Student: The target is ribonuclease VapC from Verrucomicrobiota: MILIDSCIYIEHLRAGRDPAQVFAPYAQRHDLATCGVIRCEVIRGMRTPKARRALADYMDCLLYIPTLNNVWEAAEEVLWQTDRAGFKIPVTDAIIAVCAMKAGGAVLTKDKHFKAIPGLRVFEEFPG

The starting binder is a nanobody, numbered sequentially along its chain: QVQLQESGGGLVQPGGSLRLSCAASGLTDLAYSASWYRQAPGKERELVATTSRDGSYIQYADSVKGRFTISRDNAKNTVSLQMNSLKPEDTAVYYCNLTLEIKNLFYLYWGQGTQVTVSS

Co-folded model of the target and the binder:
Amino acid sequence: MILIDSCIYIEHLRAGRDPAQVFAPYAQRHDLATCGVIRCEVIRGMRTPKARRALADYMDCLLYIPTLNNVWEAAEEVLWQTDRAGFKIPVTDAIIAVCAMKAGGAVLTKDKHFKAIPGLRVFEEFPG
Amino acid sequence: QVQLQESGGGLVQPGGSLRLSCAASGLTDLAYSASWYRQAPGKERELVATTSRDGSYIQYADSVKGRFTISRDNAKNTVSLQMNSLKPEDTAVYYCNLTLEIKNLFYLYWGQGTQVTVSS
């Protein structure tokens, strides 16, 4: 299971590439996933209602990892611990990371903040 | 109750090698992921190497790839970092981290750190 971070979507969109087409080759080898924070971050950047609807429809086809109370509680602990260890991690990145860890998966991202989170599997490119 | 003790730090010349060790006590049949972090004066703590619970995922910081190797001995609850071809920029306090998942919560354990100094 691979949780695709917002920056990966945005990178392809800015280059004029359709994320649905870019990710399609990897969907047979990996369970591709999303969560509420990622959807919010990606969808808010769509310039037209048509583009927004198309991307939302694609993301509805992904595995959805819900942000339940236990995700918030685990993120609270991770953030407290990482602050004491001298790391600055955005709350949204911590939520994304916890969603991936609880699902036994990894995060696909180019954001270096994720490498600072202990126990998280991080890929900068789709594996294998 | 989980306690970590790092060892193996010291002073070494550029190009030299050191082997860091992290011994865990207070663990009972718990699976964990293991990582080494380092912190140079005035900088944030950064990931050096990490290995997953089953060893299927291993990652290194770009600055140490090909020079450092993380390994673990689950029978002794020991995590090691072999550091070869050391450079002055590797000078830092090195910290061991173990991360455990118990009932959907993540418990982070840190050692007190061991100093590595690389200087001519």
């Amino acid at each position: 299971m691979i949780l695709i971070d917002s920056c990966i979507y945005i990178e392809h969109l800015r280059a004029g590439r359709d994320p649905a087409q870019v990710f399609a080759p990897y969907a047979q080898r990996h369970d591709l996933a999303t969560c509420g924070v990622i959807r919010c971050e990606v969808i808010r950047g769509m310039r037209t209602p048509k583009a927004r609807r198309a991307l939302a429809d694609y993301m509805d086809c992904l595995l959805y990892i819900p942000t339940l109370n236990n995700v918030w509680e685990a993120a609270e602990e991770v953030l407290w611990q990482t602050d004491r260890a001298g790391f600055k991690i955005p709350v949204t990145d911590a939520i994304i990371a916890v969603c991936a860890m609880k699902a036994g998966g990894a995060v696909l991202t180019k954001d270096k903040h994720f490498k600072a989170i202990p126990g998280l599997r991080v890929f900068e490119e789709f594996p294998g | 109750q989980v306690q970590l003790q790092e060892s193996g730090g010291g002073l070494v010349q550029p190009g030299g090698s050191l082997r860091l060790s992290c011994a865990a006590s207070g663990l009972t049949d718990l699976a964990y992921s293991a990582s080494w972090y380092r912190q140079a004066p005035g900088k944030e703590r950064e990931l050096v190497a990490t290995t997953s619970r089953d060893g299927s995922y291993i990652q290194y910081a770009d600055s140490v790839k090909g020079r450092f190797t993380i390994s673990r001995d689950n029978a002794k609850n020991t995590v090691s970092l072999q550091m070869n071809s050391l450079k002055p920029e590797d000078t830092a306090v090195y910290y061991c981290n173990l991360t455990l998942e118990i009932k959907n919560l993540f418990y982070l354990y840190w050692g007190q750190g061991t100093q590595v100094t690389v200087s001519s």

All structures and outcomes here are computed predictions, not measurements.

The first step makes S33D in CDR1 and N104G in CDR3. Binder Ser33 grazes target Gly119, and Asn104 grazes target Asn70, Ala74 and Lys102. Do these edits affect binding?

Tutor: They seem to: predicted binding improves, and this becomes the incumbent. Asp33 rests against Gly119, and the Gly104 backbone hydrogen-bonds to Lys102. Glycine's flexibility may allow that bond, but either edit could be responsible.

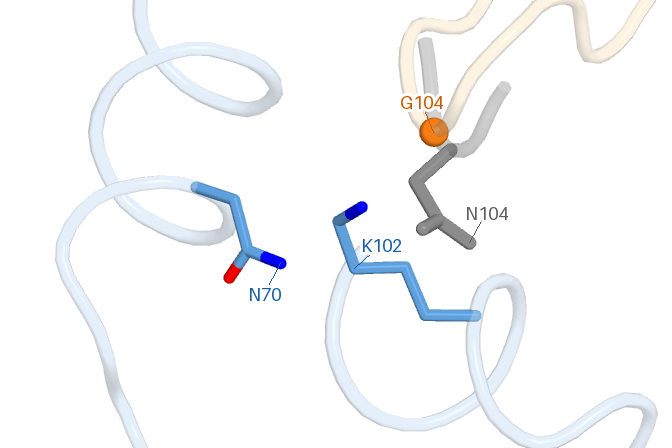
N104G near target Asn70 and Lys102, with the old side chain gray, the new one orange and target residues blue. These views use one predicted model apiece and draw its polar contacts as dashes; the text follows the consensus of the predictions, so the two can differ.

Student: S52A and S56Q replace two CDR2 serines that hydrogen-bond to target Arg121. Does this variant bind more poorly than the incumbent, as my colleague thinks?

Tutor: No, it is predicted to bind more strongly, so both edits stay. Ala52 and Gln56 only brush Arg121, and the contacts don't explain the gain.

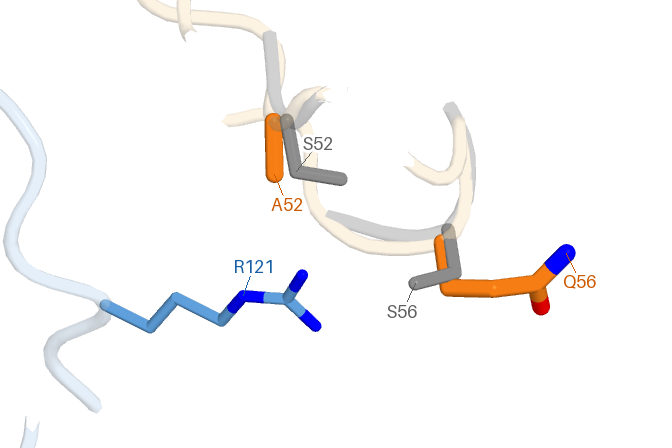
S52A and S56Q beside target Arg121.

Student: What's the verdict on Y57D with T99L? In CDR2, Tyr57 lies against target Arg121, Val122 and Phe123 and hydrogen-bonds to the Val122 backbone. In CDR3, Thr99 meets target Pro118 and Gly119.

Tutor: Unfavorable: much weaker predicted binding, with no reliable placement of the binder. Aspartate probably cannot replace the ring's broad surface, though leucine may share the blame.

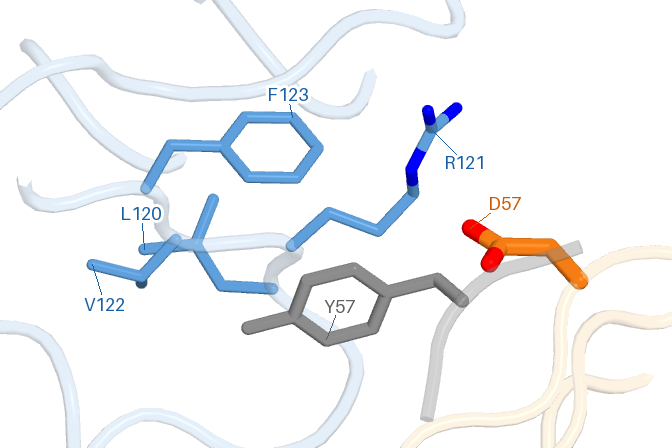
Y57D with target Leu120, Arg121, Val122 and Phe123.

Student: Y57K changes that same tyrosine alone. Is the binder worse than the incumbent?

Tutor: Yes, far worse in the prediction. Lys57 hardly reaches Arg121, and binder Asp54 loses its salt bridge to that arginine. New contacts elsewhere don't compensate. Losing the ring and putting a positive charge near arginine probably both hurt.

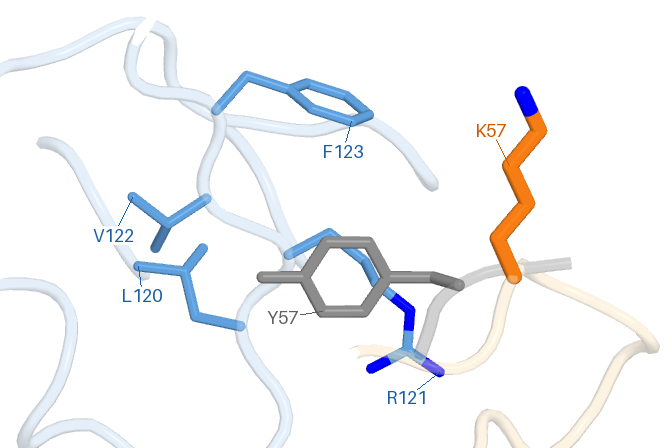
Y57K with target Leu120, Arg121, Val122 and Phe123.

Student: N97V and F106M are both in CDR3. Asn97 touches target Pro118. Phe106 nestles among target Ala74, Val78, Met101 and Lys102, its backbone hydrogen-bonded to Gln81. Is the association less stable?

Tutor: Yes, it is expected to be much less stable, and no trustworthy complex emerges. Flexible methionine may fill that largely nonpolar site less well than a ring, but N97V confounds the comparison.

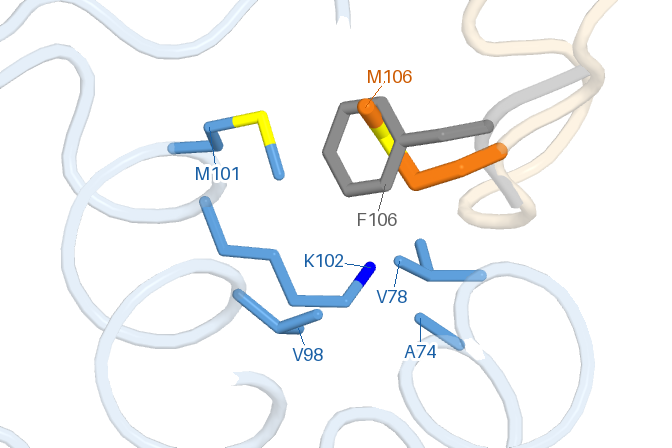
F106M among target Ala74, Val78, Val98, Met101 and Lys102.

Student: Tell me whether Y57F affects binding. It removes only the hydroxyl from the tyrosine lying along target Arg121 to Phe123.

Tutor: It seems to: modelled binding weakens. Phe57 still contacts Arg121 and Phe123 but loses the bond to the Val122 backbone, which binder Gln59 picks up. The hydroxyl apparently matters as well as the ring.

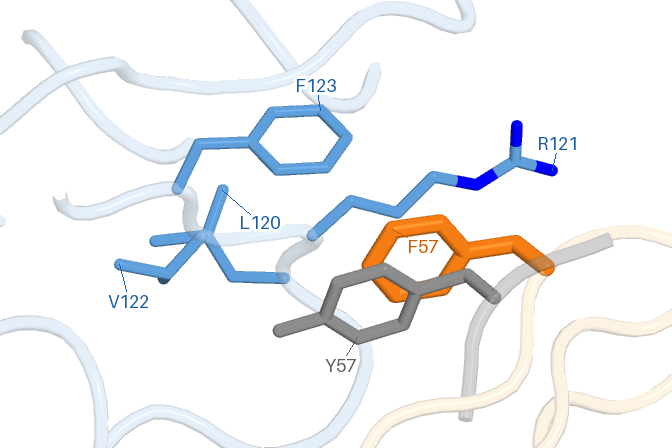
Y57F with target Leu120, Arg121, Val122 and Phe123.

Student: L108F replaces a CDR3 leucine that touches target Gln81 and Pro118, with a backbone hydrogen bond to Gln81. My colleague expects poorer binding. Do you agree?

Tutor: No, computed binding is stronger, making this the incumbent. Phe108 keeps those contacts and also reaches target Val78 and Thr82. The larger ring likely fills space between the helix and Pro118 that leucine leaves open.

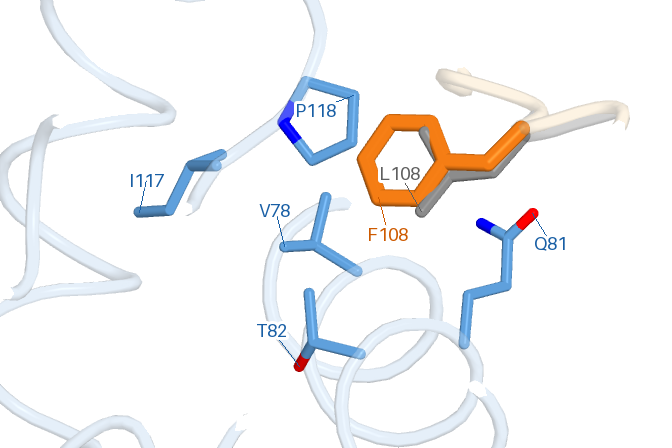
L108F among target Val78, Gln81, Thr82, Ile117 and Pro118.

Student: What's the verdict on A52Q with F106V? Ala52 skims target Arg121, while Phe106 occupies the site between target Ala74, Val78, Met101 and Lys102.

Tutor: Unfavorable: predicted binding drops sharply, and the binder's position becomes uncertain. Valine may be too small for the site, although Gln52 could also contribute.

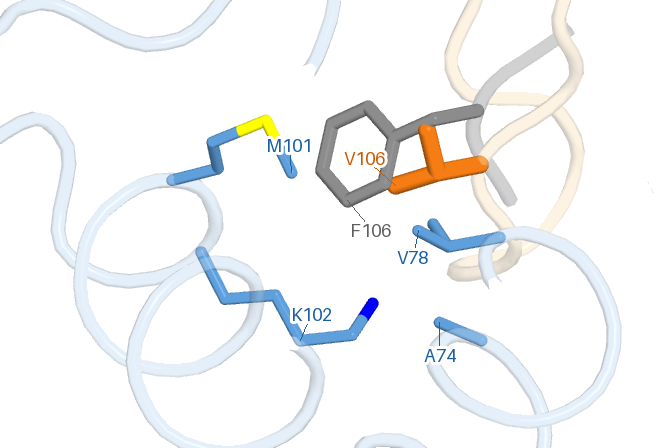
F106V among target Ala74, Val78, Met101 and Lys102.

Student: In CDR3, Leu105 leans on target Ala74, and Tyr107 lightly touches target Glu77 and Gln81. Is the binder worse after L105I and Y107H?

Tutor: Yes, it is predicted to be much worse. Neither new residue keeps a consistent contact, and binder Phe106 and Phe108 lose their backbone bonds to Gln81. One or both edits may shift the loop.

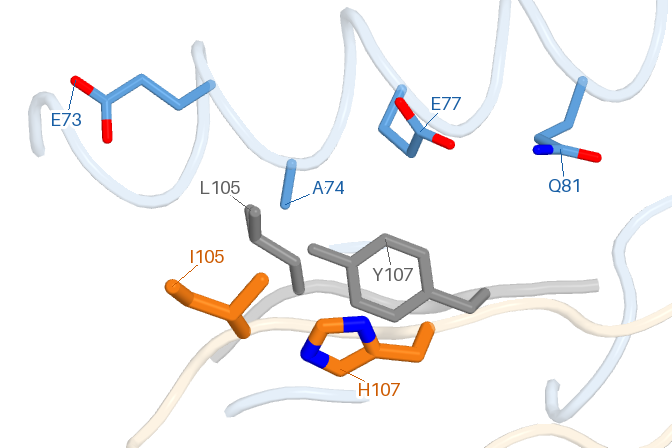
L105I and Y107H near target Glu73, Ala74, Glu77 and Gln81.

Student: Now Y57K comes with G104D. Tyr57 still bonds to the target's Val122 backbone, and Gly104's backbone bonds to target Lys102. Is the association less stable?

Tutor: Yes, modelled stability falls. Asp104 keeps the backbone bond, but Lys57 presses against the like-charged Arg121, and binder Tyr37 loses contact with target Ala116 and Pro118. Lysine is the likelier cause, given its earlier result.

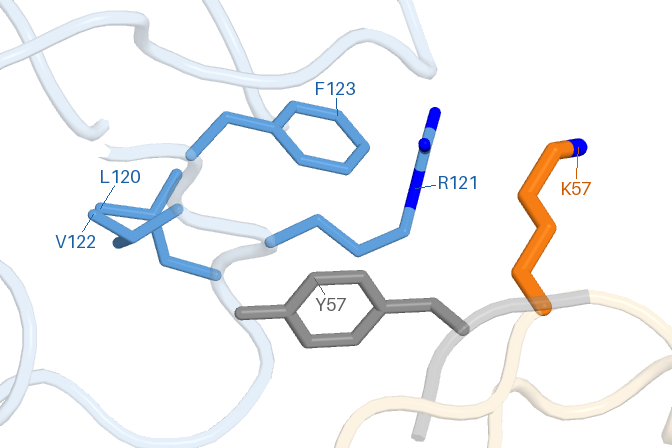
Y57K beside target Leu120, Arg121, Val122 and Phe123.

Student: Do T99V and Y107N affect binding? Thr99 sits against target Pro118 and Gly119, and Tyr107 only brushes target Glu77 and Gln81.

Tutor: They seem to: predicted binding weakens greatly. Val99 keeps threonine's contacts, but Asn107 makes no lasting ones, and both backbone bonds to Gln81 vanish again. Tyr107 may brace the loop, though neither step isolates it.

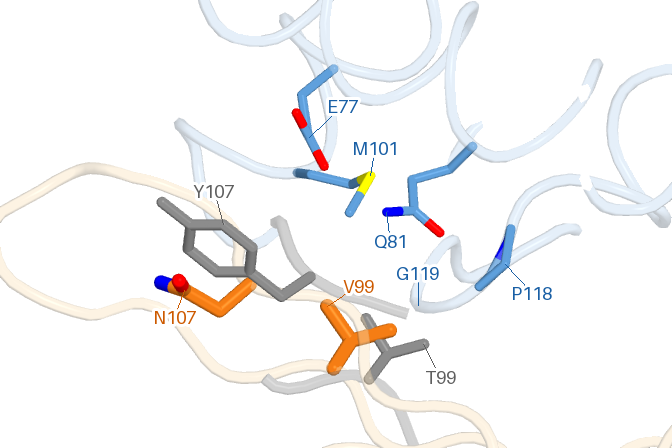
T99V and Y107N with target Glu77, Gln81, Met101, Pro118 and Gly119.

Student: A52S restores serine where alanine grazes target Arg121. Is my colleague right that it binds more poorly?

Tutor: No, predicted binding is comparable, and the incumbent stays. Serine also just grazes Arg121, without regaining its hydrogen bond. This hints that S56Q mattered more in the earlier pair.

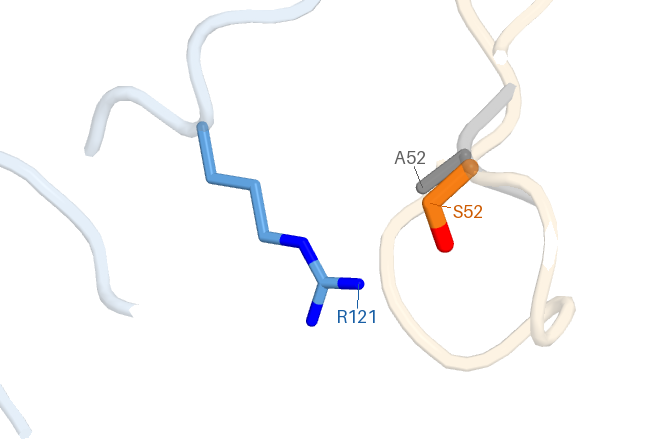
A52S beside target Arg121.

Student: What's the verdict on Q59E? This CDR2 glutamine makes only glancing contact with target Val122 and Phe123.

Tutor: Indifferent: no real predicted change, so Gln59 stays. Glutamate sits just as loosely, probably too peripheral for its charge to matter.

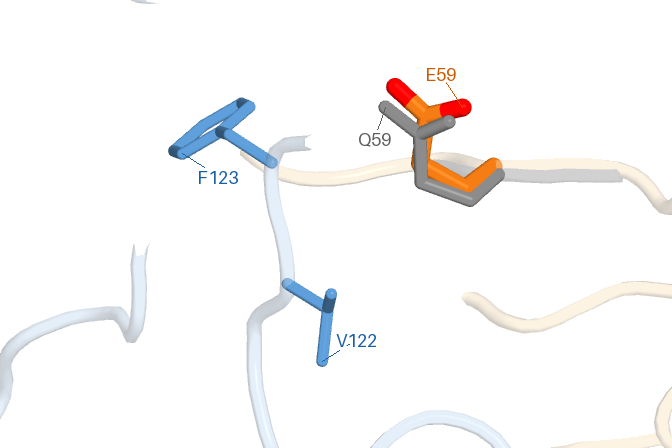
Q59E near target Val122 and Phe123.

Student: In CDR2, Asp54 forms a salt bridge with target Arg121, while Phe108 lies among target Val78, Gln81, Thr82 and Pro118. Is the binder worse after D54N and F108A?

Tutor: Yes, far worse by prediction, with no dependable binding arrangement. One edit removes a charge and the other a large nonpolar surface, and either loss might suffice.

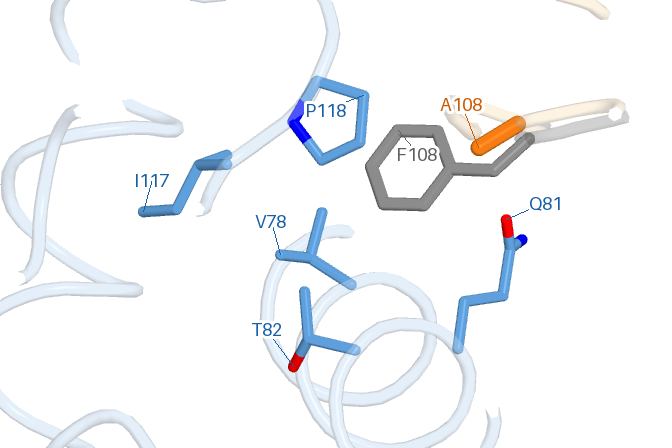
F108A among target Val78, Gln81, Thr82, Ile117 and Pro118.

Student: F106Y adds a hydroxyl to the ring between target Ala74, Val78, Met101 and Lys102. Does it make the association less stable?

Tutor: No, the association is predicted to be more stable, and this becomes the incumbent. Tyr106 keeps phenylalanine's contacts and adds a hydrogen bond to the Lys102 backbone, the likely source of the gain. Binder Tyr37 also switches its bond from the target's Ala116 backbone to that of Lys115.

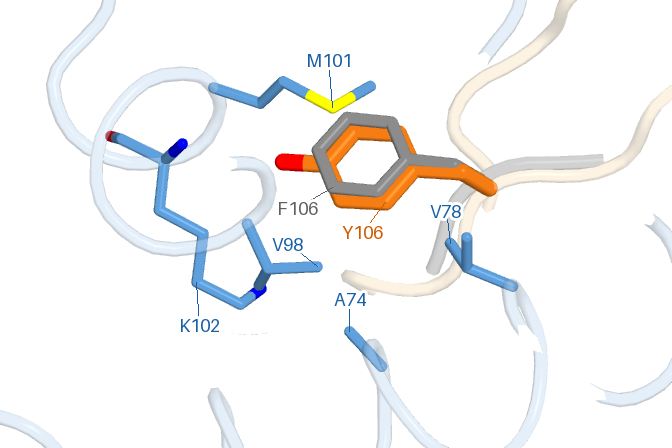
F106Y among target Ala74, Val78, Val98, Met101 and Lys102.

Student: Tell me whether T99L alone affects binding. Thr99 still rests on target Pro118 and Gly119.

Tutor: It seems to: computed binding weakens. Leu99 trades Pro118 for target Met101, and binder Asp33 loses its contact with Gly119. Leucine may be too bulky here.

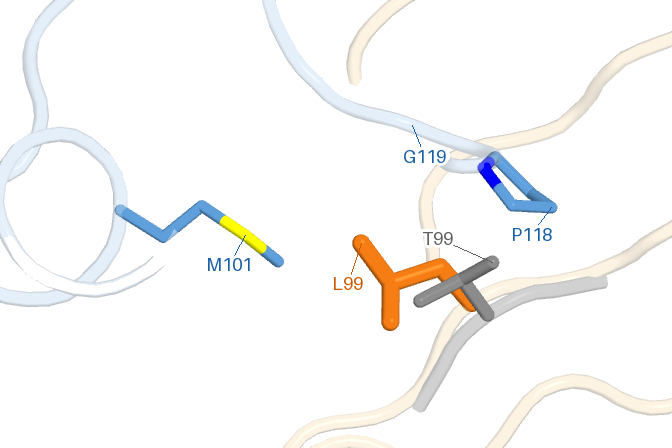
T99L with target Met101, Pro118 and Gly119.

Student: Which design is best overall?

Tutor: The one carrying S33D, S52A, S56Q, N104G, F106Y and L108F, with a confidently modelled interface and much better predicted binding than the start: QVQLQESGGGLVQPGGSLRLSCAASGLTDLAYDASWYRQAPGKERELVATTARDGQYIQYADSVKGRFTISRDNAKNTVSLQMNSLKPEDTAVYYCNLTLEIKGLYYFYWGQGTQVTVSS

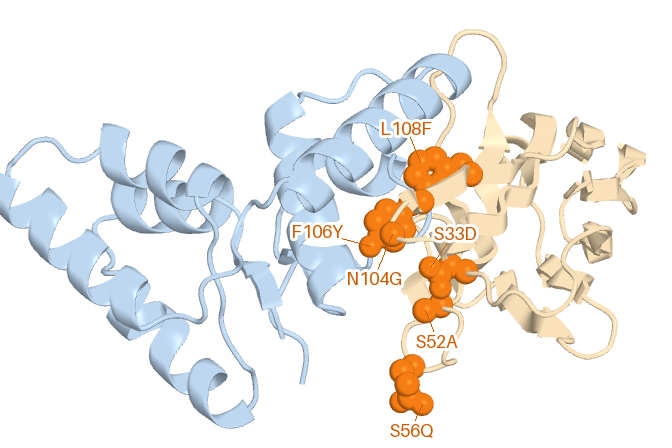
The final complex, with the target pale blue, the binder pale orange and side chains that differ from the start as orange spheres.

Student: What does this target want from a binder?

Tutor: The predictions favor three aromatic anchors on the binder. Tyr57 lies along target Arg121 to Phe123, Tyr106 sits between the target's helices, and both pair ring packing with a hydrogen bond to the target backbone. Phe108 bridges target Val78 and Pro118. Binder framework residues Tyr37, Arg45 and Trp110 add packing around target Phe87.

They also favor a compact residue like threonine at binder position 99 and, less certainly, keeping Asp54 opposite target Arg121 and Leu105 and Tyr107 in the loop that bonds to target Gln81. Position 52 tolerates alanine or serine, and 59 glutamine or glutamate. The changes to avoid are charge at 57, extra bulk at 99, and shrinking the rings at 106 or 108.